# Side-chain choices in a minibinder against an 8-oxo-dGTP diphosphatase

The target is an 8-oxo-dGTP diphosphatase from Nocardiopsaceae, or possibly one domain of it. The binding site spans several loops, a few strand residues and a helical patch, mixing hydrophobic and charged side chains.

Target sequence: MTIPPNQEDGSGPTTAAAAIVPGPDWTLTFVLRNRGVHSGHWLLPRGDLAPEESAEQAARRHAAWQAGVRTGALAPTGIYEIRGHDDGQPYQVRLHVYRALRQCPTGELEHDTAGEAGVAELRQAHPHQVLPHPADMRVLNDAGLADYDPDLVGRLLAADGAVLTRVDRNE

The binder has 63 residues and meets the target with two helices.

Starting design: SRRRRRRRRQIARNLRYLPVIIEQYEEARANPPGSSPEEIESLLSLIEAVIEQILRLIAELAQ

A model of the two together, with the target as the first chain:
């Protein structure tokens, strides 16, 4: 497949939403994606907004679709712009991040998300048991849910060629 | 195959992180006043995590 049949407007900045979903024993929920930007890394569940969908609705939907989790109430944790290159192709994403306000029950991970959502694996892990993409490392630090060394995150972003800007600070 | 090429690319991307984490680990060990046992242990845990992920991807390539 040379070019996805997707939205050509998505070749520029796309708007996406991600969900931080706490699990039991201080774990967080990560997905390993088969395809797409940042594939091959553990990522927070995420995806594009559907037409007329709010960012919060998208975060909830992608947590359910990719991780099999019903999140309940969500609170916003930040909005970011991420730019970089994937297989030589530039990308730009505006990512709205939400956090679930409670731990999701053990066993609520009922969907087999492999194949359909491009998810190879689903894992609830402590932040230092996985190495997420460095953009997600910073997102988790900002949300107070991880304590990755900020200098390390910066070095990893540079090694990845990704530029992450938080766009909702004084916003 | 296309799946195998994608898996190899994923391995290569994860391999780019390993030397960065190792370098910071070596810096932390070499500079005792600026580093704590907790910091060193955290960096070791992340090194182990990325190695585990790379090995998982390699195992999937072998299938």
């Amino acid at each position: 497949m040379t070019i996805p049949p997707n939205q050509e407007d998505g070749s520029g900045p796309t708007t996406a939403a991600a969900a931080i979903v706490p699990g039991p024993d201080w774990t967080l929920t990560f997905v390993l994606r088969n395809r797409g930007v940042h594939s091959g890394h553990w990522l927070l569940p995420r995806g594009d907004l559907a037409p007329e969908e709010s960012a919060e609705q998208a975060a909830r939907r992608h947590a359910a679709w990719q991780a099999g989790v019903r999140t309940g109430a969500l609170a916003p944790t930040g909005i970011y712009e991420i730019r970089g290159h994937d297989d030589g192709q530039p990308y730009q994403v505006r990512l709205h991040v939400y956090r679930a306000l409670r731990q999701c029950p053990t066993g609520e991970l009922e969907h087999d998300t492999a194949g359909e959502a491009g998810v190879a694996e689903l894992r609830q892990a402590h932040p230092h048991q996985v190495l997420p993409h460095p953009a997600d490392m910073r997102v988790l630090n900002d949300a107070g849910l991880a304590d990755y060394d900020p200098d390390l995150v910066g070095r990893l972003l540079a090694a990845d060629g990704a530029v992450l800007t938080r766009v909702d600070r004084n916003e | 195959s296309r799946r195998r090429r994608r898996r190899r690319r994923q391995i290569a991307r994860n391999l780019r992180y390993l030397p960065v984490i190792i370098e910071q680990y070596e810096e932390a060990r070499a500079n005792p006043p600026g580093s704590s046992p907790e910091e060193i242990e955290s960096l070791l845990s992340l090194i182990e995590a990325v190695i585990e992920q790379i090995l998982r991807l390699i195992a999937e390539l072998a299938q």

All structures and binding outcomes here are computed predictions of the interface, and none has been checked by experiment.

## Helix 2 and the loop around target His128

S42N, when placed in the starting design, favorably shifts predicted binding. On helix 2, binder Ser42 hydrogen-bonds to target His128, whereas Asn42 rests against it. Binder Ser45 likewise trades a hydrogen bond to the His128 backbone for packing. Snug contact with this histidine may matter more than those bonds. This variant becomes the running best.

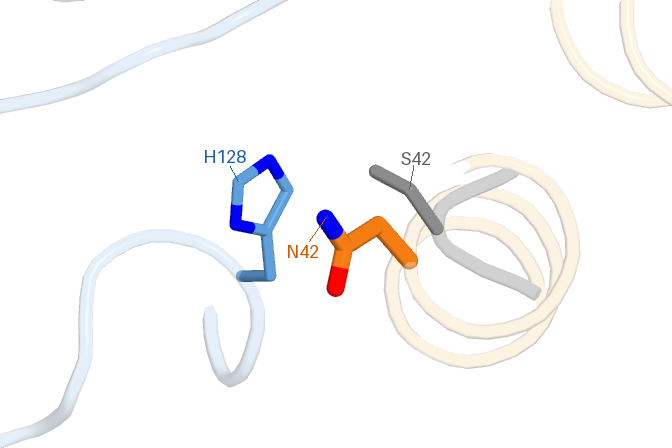
S42N beside target His128, with the old side chain in gray, the new one in orange and the target in blue. The close-ups each come from a single predicted structure, whose polar contacts are dashed; the text follows the consensus of the predictions, so the two can differ.

The A49T variant shows much poorer predicted binding. Binder Ala49 sits against target Val130, and threonine keeps that contact while also reaching Gln129. Binder Ser45 reverts to its hydrogen bond with the His128 backbone. A branched, partly polar side chain may fit badly so near the loop, and alanine stays.

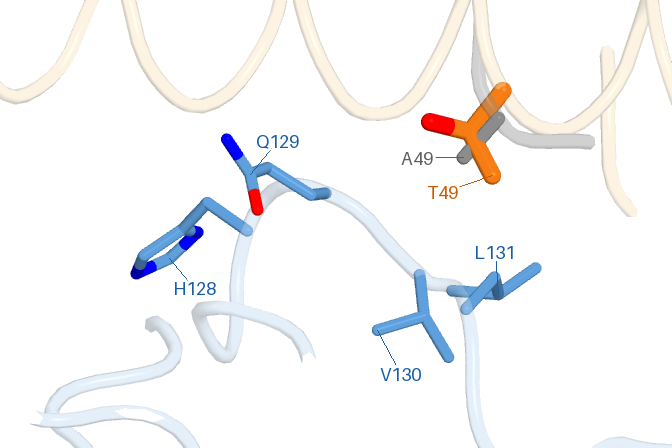
A49T with target His128, Gln129, Val130 and Leu131.

## Contacts on either side of target Leu131

With R16E and Y17L applied, binding is presumably reduced. On helix 1, binder Arg16 hydrogen-bonds to the backbone of target Ala159, which glutamate only grazes. Binder Tyr17 lies among target His41, Leu131, Pro134, Leu156 and Asp160, hydrogen-bonding to His41 and Asp160. Leucine, smaller and without a hydroxyl, retains only the two target leucines. Either loss could be responsible, and neither substitution is kept.

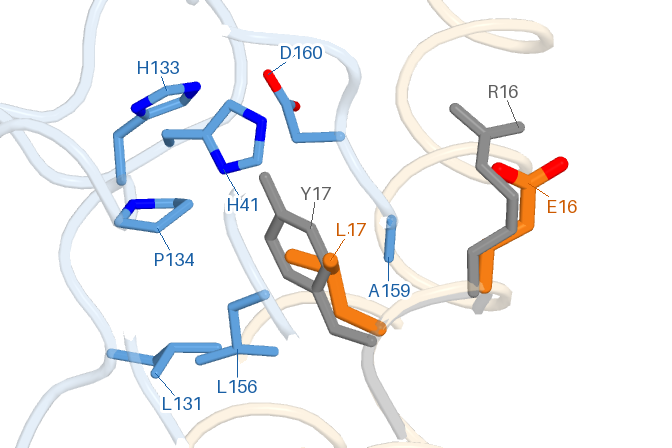
R16E and Y17L among target residues including His41, Leu131, Leu156, Ala159 and Asp160.

Here A49G is examined. Predicted binding is greatly diminished by it. Without its methyl group, binder position 49 loses target Val130 and only brushes Gln129, while binder Ser45 again swaps packing for a hydrogen bond. Glycine also tends to destabilize helices. Together with threonine, this suggests a space closely matched to alanine, which is retained.

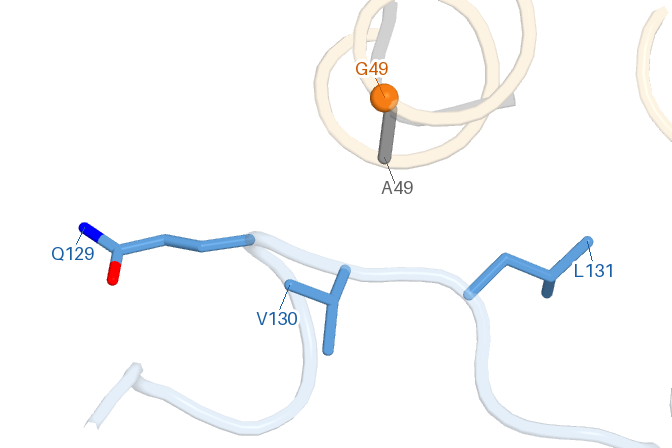
A49G opposite target Gln129, Val130 and Leu131.

## Charged contacts and the surface near target Trp42

R9E and N42D, when placed in the running best, leave modelled binding about where it was. Binder Arg9, on helix 1, forms a salt bridge with target Asp87. Glutamate puts a negative charge near Asp86 and Asp87, but hydrogen-bonds to the Asp87 backbone, and binder Arg6 gains a salt bridge with Asp86. These effects may offset each other. Binder Asp42 lies against target His128 as asparagine does. The pair is not adopted.

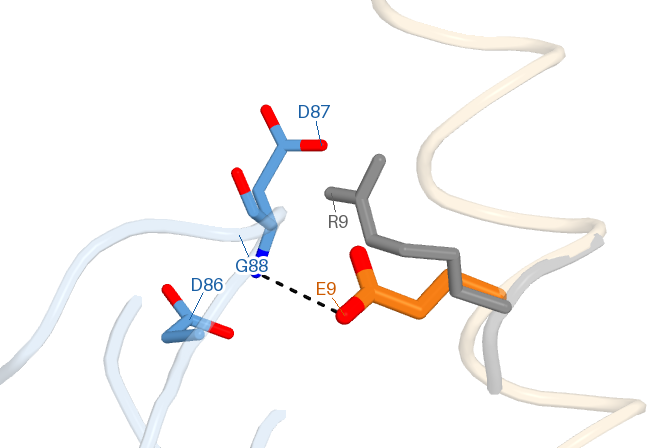
R9E near target Asp86, Asp87 and Gly88.

The E52L variant shows essentially unchanged predicted binding. Binder Glu52, on helix 2, pairs with target Arg123, while leucine finds no lasting partner. The salt bridge seems to add little, as is common when water competes for both charges. The running best keeps Glu52.

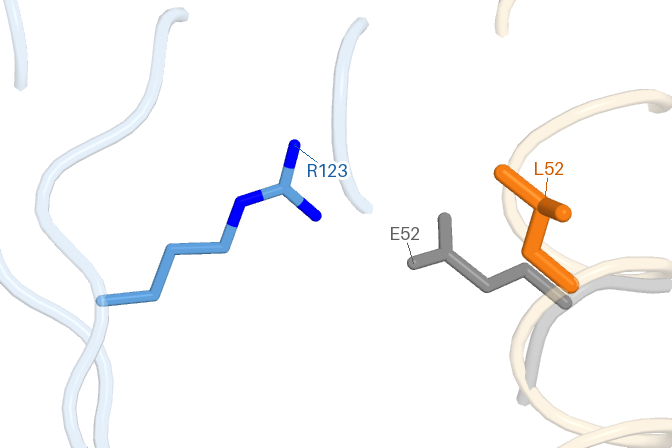
E52L beside target Arg123.

With Q53F and L57H applied, binding is presumably maintained. On helix 2, binder Gln53 hydrogen-bonds to target Trp42 and the Gly40 backbone, whereas phenylalanine leans on Leu32. Binder position 57 stays marginal, skimming target Gly40 as leucine and Leu32 as histidine. Elsewhere, binder Gln10 loses contacts with target Ser39. New hydrophobic packing may balance the lost polar bonds, and neither substitution is carried forward.

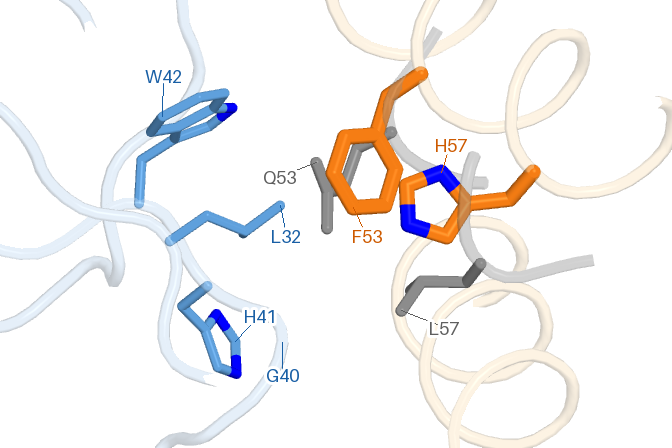
Q53F and L57H with target Leu32, Gly40, His41 and Trp42.

## The patch around target Leu152

Here V20E is examined. Computed binding is diminished by it. Binder Val20, on helix 1, nestles against target Arg155 and Leu156. Glutamate still touches Leu156 and forms a salt bridge with Arg155, but that may not repay the cost of stripping water from a carboxylate beside a leucine. Valine stays.

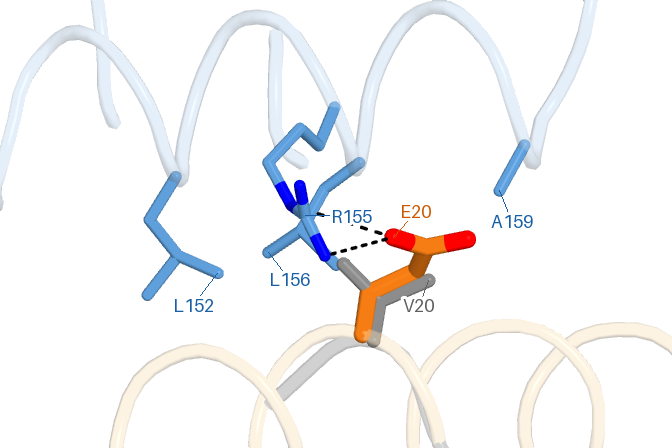
V20E facing target Leu152, Arg155, Leu156 and Ala159.

L43E, when placed in the running best, unfavorably shifts predicted binding. Binder Leu43, on helix 2, makes only glancing contact with target Leu152. Glutamate brings its charge close to target Asp149, so repulsion is the likely cause, and the substitution is dropped. Even a position with little contact can carry a penalty.

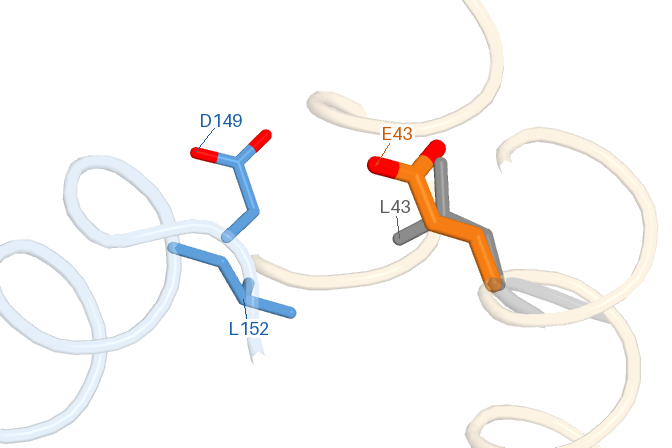
L43E near target Asp149 and Leu152.

## Aromatic and basic side chains near target Val130 and Leu131

The variant with A49Y and R56H shows poorer predicted binding. Binder Tyr49 spreads beyond target Val130 to Gln129 and Leu131. Farther along helix 2, histidine gives up the salt bridge between binder Arg56 and target Glu121. The whole binder shifts, and its Gln10 loses contacts with target Ser39. The bulky ring may force this movement, though the two substitutions cannot be judged separately. Both are set aside.

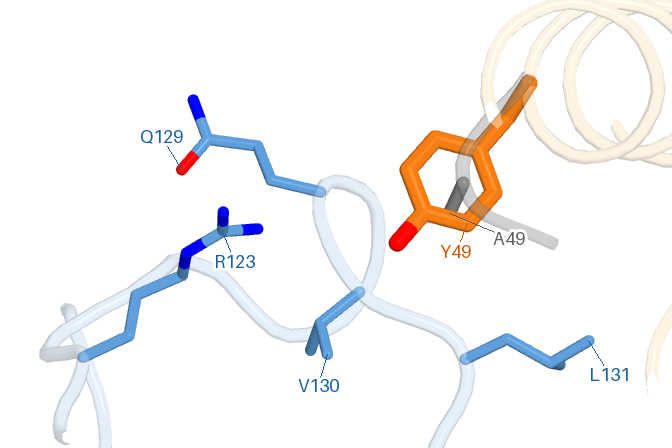
A49Y with target Arg123, Gln129, Val130 and Leu131.

With Y17R applied, binding is presumably reduced. Like binder Tyr17, arginine hydrogen-bonds to target His41 and lies against His41, Leu131 and Leu156. It adds hydrogen bonds to the backbone of Leu131 and Pro132, but loses Pro134 and Asp160. A flat ring tipped with a hydroxyl appears to fill this pocket better than a flexible, charged chain, and tyrosine remains.

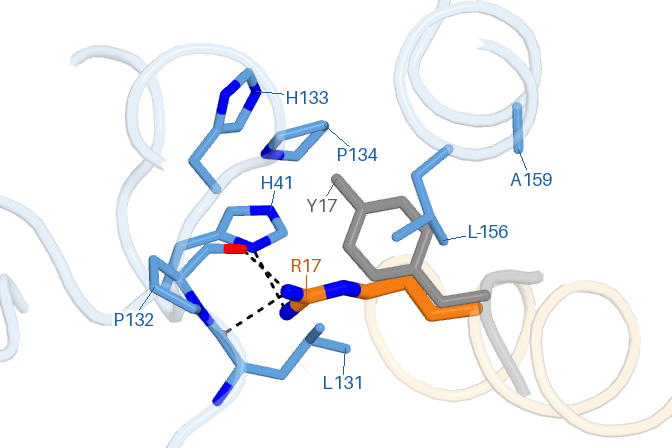
Y17R among target residues including His41, Leu131, Pro132, Pro134 and Leu156.

Here Y17R is examined together with E52A. Predicted binding is diminished by the pair. Binder Arg17 again lacks tyrosine's contacts with target Pro134 and Asp160, and binder Ala52 cannot pair with target Arg123. Since Y17R is unfavorable alone and E52L removes the same salt bridge with little effect, position 17 is the likelier cause. The running best is unchanged.

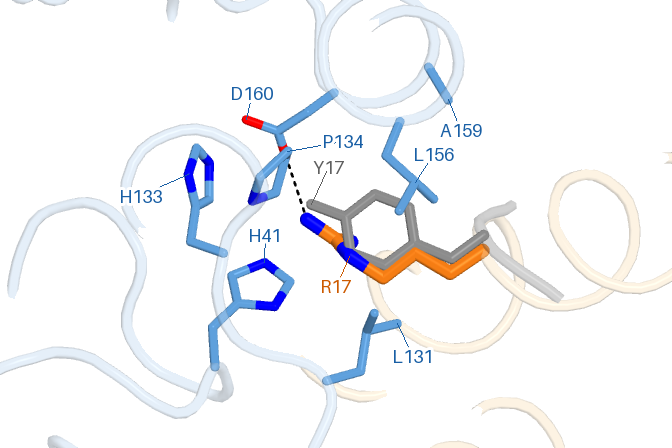
Y17R with nearby target residues including His41, Leu131, Pro134, Leu156 and Asp160.

## Target Arg155 and the loop around Gly40

Q24F and Q53M, when placed in the running best, favorably shift modelled binding. On helix 1, binder Gln24 hydrogen-bonds to target Asp149 and Arg155 and touches Leu152. Phenylalanine instead lies across Asp149, Asp151, Leu152 and Arg155, and that arginine switches its salt bridge from binder Glu27 to Glu23. Binder Met53 packs against target Trp42, replacing glutamine's hydrogen bonds to Trp42 and Gly40.

Both substitutions exchange polar bonds for nonpolar contact, which plausibly buries more surface, but neither can be credited alone. They join S42N in the running best.

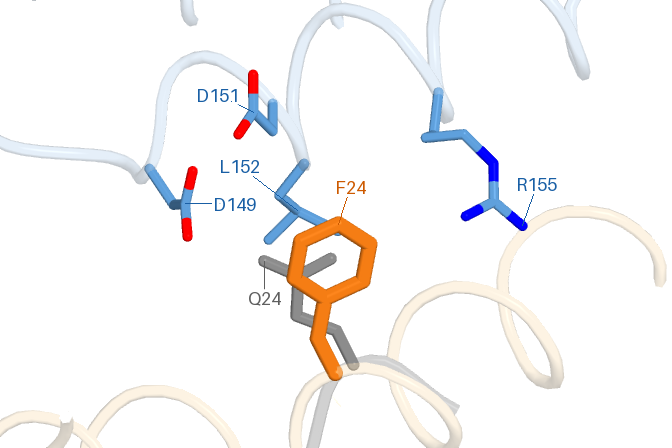
Q24F against target Asp149, Asp151, Leu152 and Arg155.

The variant with R13F and R56K shows about the same predicted binding. On helix 1, binder Arg13 forms a salt bridge with target Asp86, while phenylalanine settles on Gly40 and His41. Binder Lys56 preserves the salt bridge to target Glu121 but not arginine's contact with Leu32. Binder Gln10 also lets go of target Ser39. Gains and losses seem to cancel, and both arginines stay.

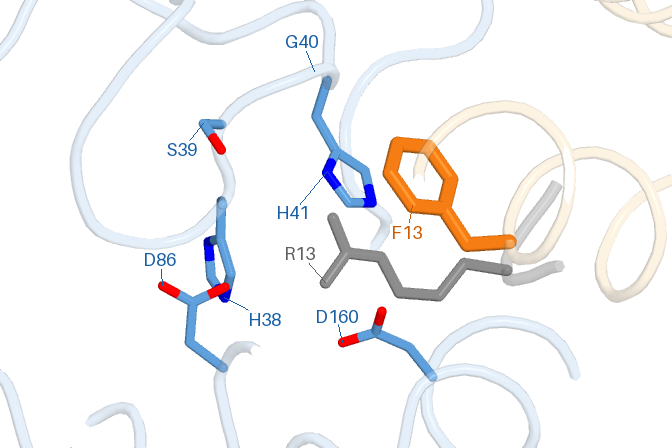
R13F near target residues including Ser39, Gly40, His41 and Asp86.

With N14R and M53Q applied, binding is expected to fall sharply. Binder Asn14, on helix 1, scarcely reaches target Gly40, whereas arginine hydrogen-bonds to its backbone. Binder Gln53 only skims target Leu32 and Trp42, losing methionine's packing, and binder Gln10 loses part of its hold on target Ser39. Earlier designs accommodate Gln53, so the long arginine may be disturbing the loop contacts, although no variant isolates it. The pair is discarded.

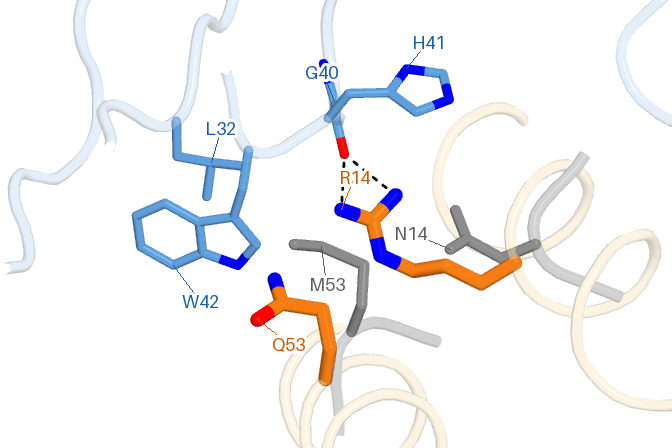
N14R and M53Q around target Leu32, Gly40, His41 and Trp42.

Here Q10E is examined. Predicted binding is largely unaffected by it. Like binder Gln10 on helix 1, glutamate hydrogen-bonds to target Ser39 and rests against Ser39 and Gly40. Only the bond to the Ser39 backbone disappears. The similar shape probably explains the tolerance, and glutamine is retained.

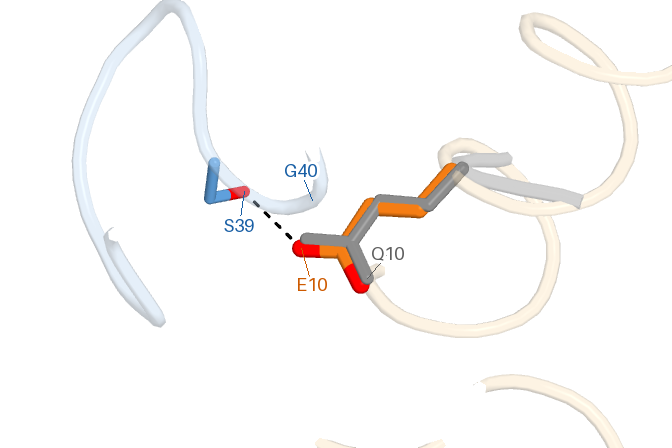
Q10E beside target Ser39 and Gly40.

## The interface as a whole

The best design overall carries S42N, Q24F and Q53M. It is predicted to bind far better than the starting design, and its interface is modelled with confidence.

Final design: SRRRRRRRRQIARNLRYLPVIIEFYEEARANPPGSSPEEIENLLSLIEAVIEMILRLIAELAQ

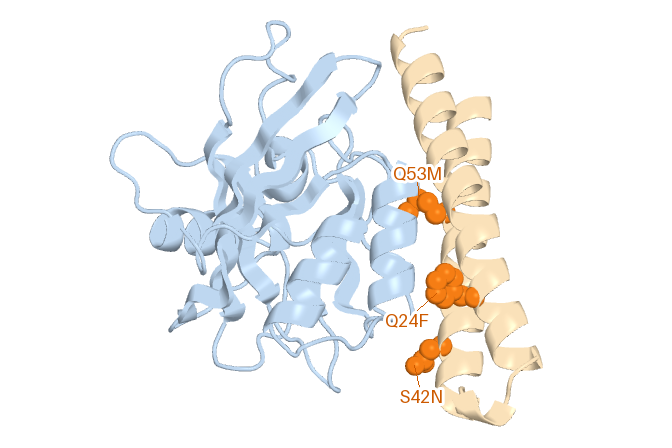
The final complex, with the target in pale blue, the binder in pale orange and the side chains changed by Q24F, S42N and Q53M as orange spheres.

The predictions favor a binder that packs closely over target Leu131, Leu156 and their neighbors. On helix 1, this means tyrosine at 17, reaching target Asp160, with hydrophobic Val20 and Ile21 beside it. On helix 2, it means alanine at 49 against target Val130, flanked by Leu46 and Val50, and asparagine rather than serine at 42. Phenylalanine at 24 and methionine at 53 are favored as a pair, covering target Leu152 and Trp42. Binder positions 9, 10, 13, 52 and 56 allow some variation, and several of their salt bridges appear replaceable.

The predictions disfavor enlarging or shrinking binder Ala49, replacing Tyr17 with arginine, and placing glutamate at 20 or 43. They also disfavor R16E with Y17L and, strongly, N14R with M53Q. On this surface, a close fit appears to count for more than an added hydrogen bond or salt bridge.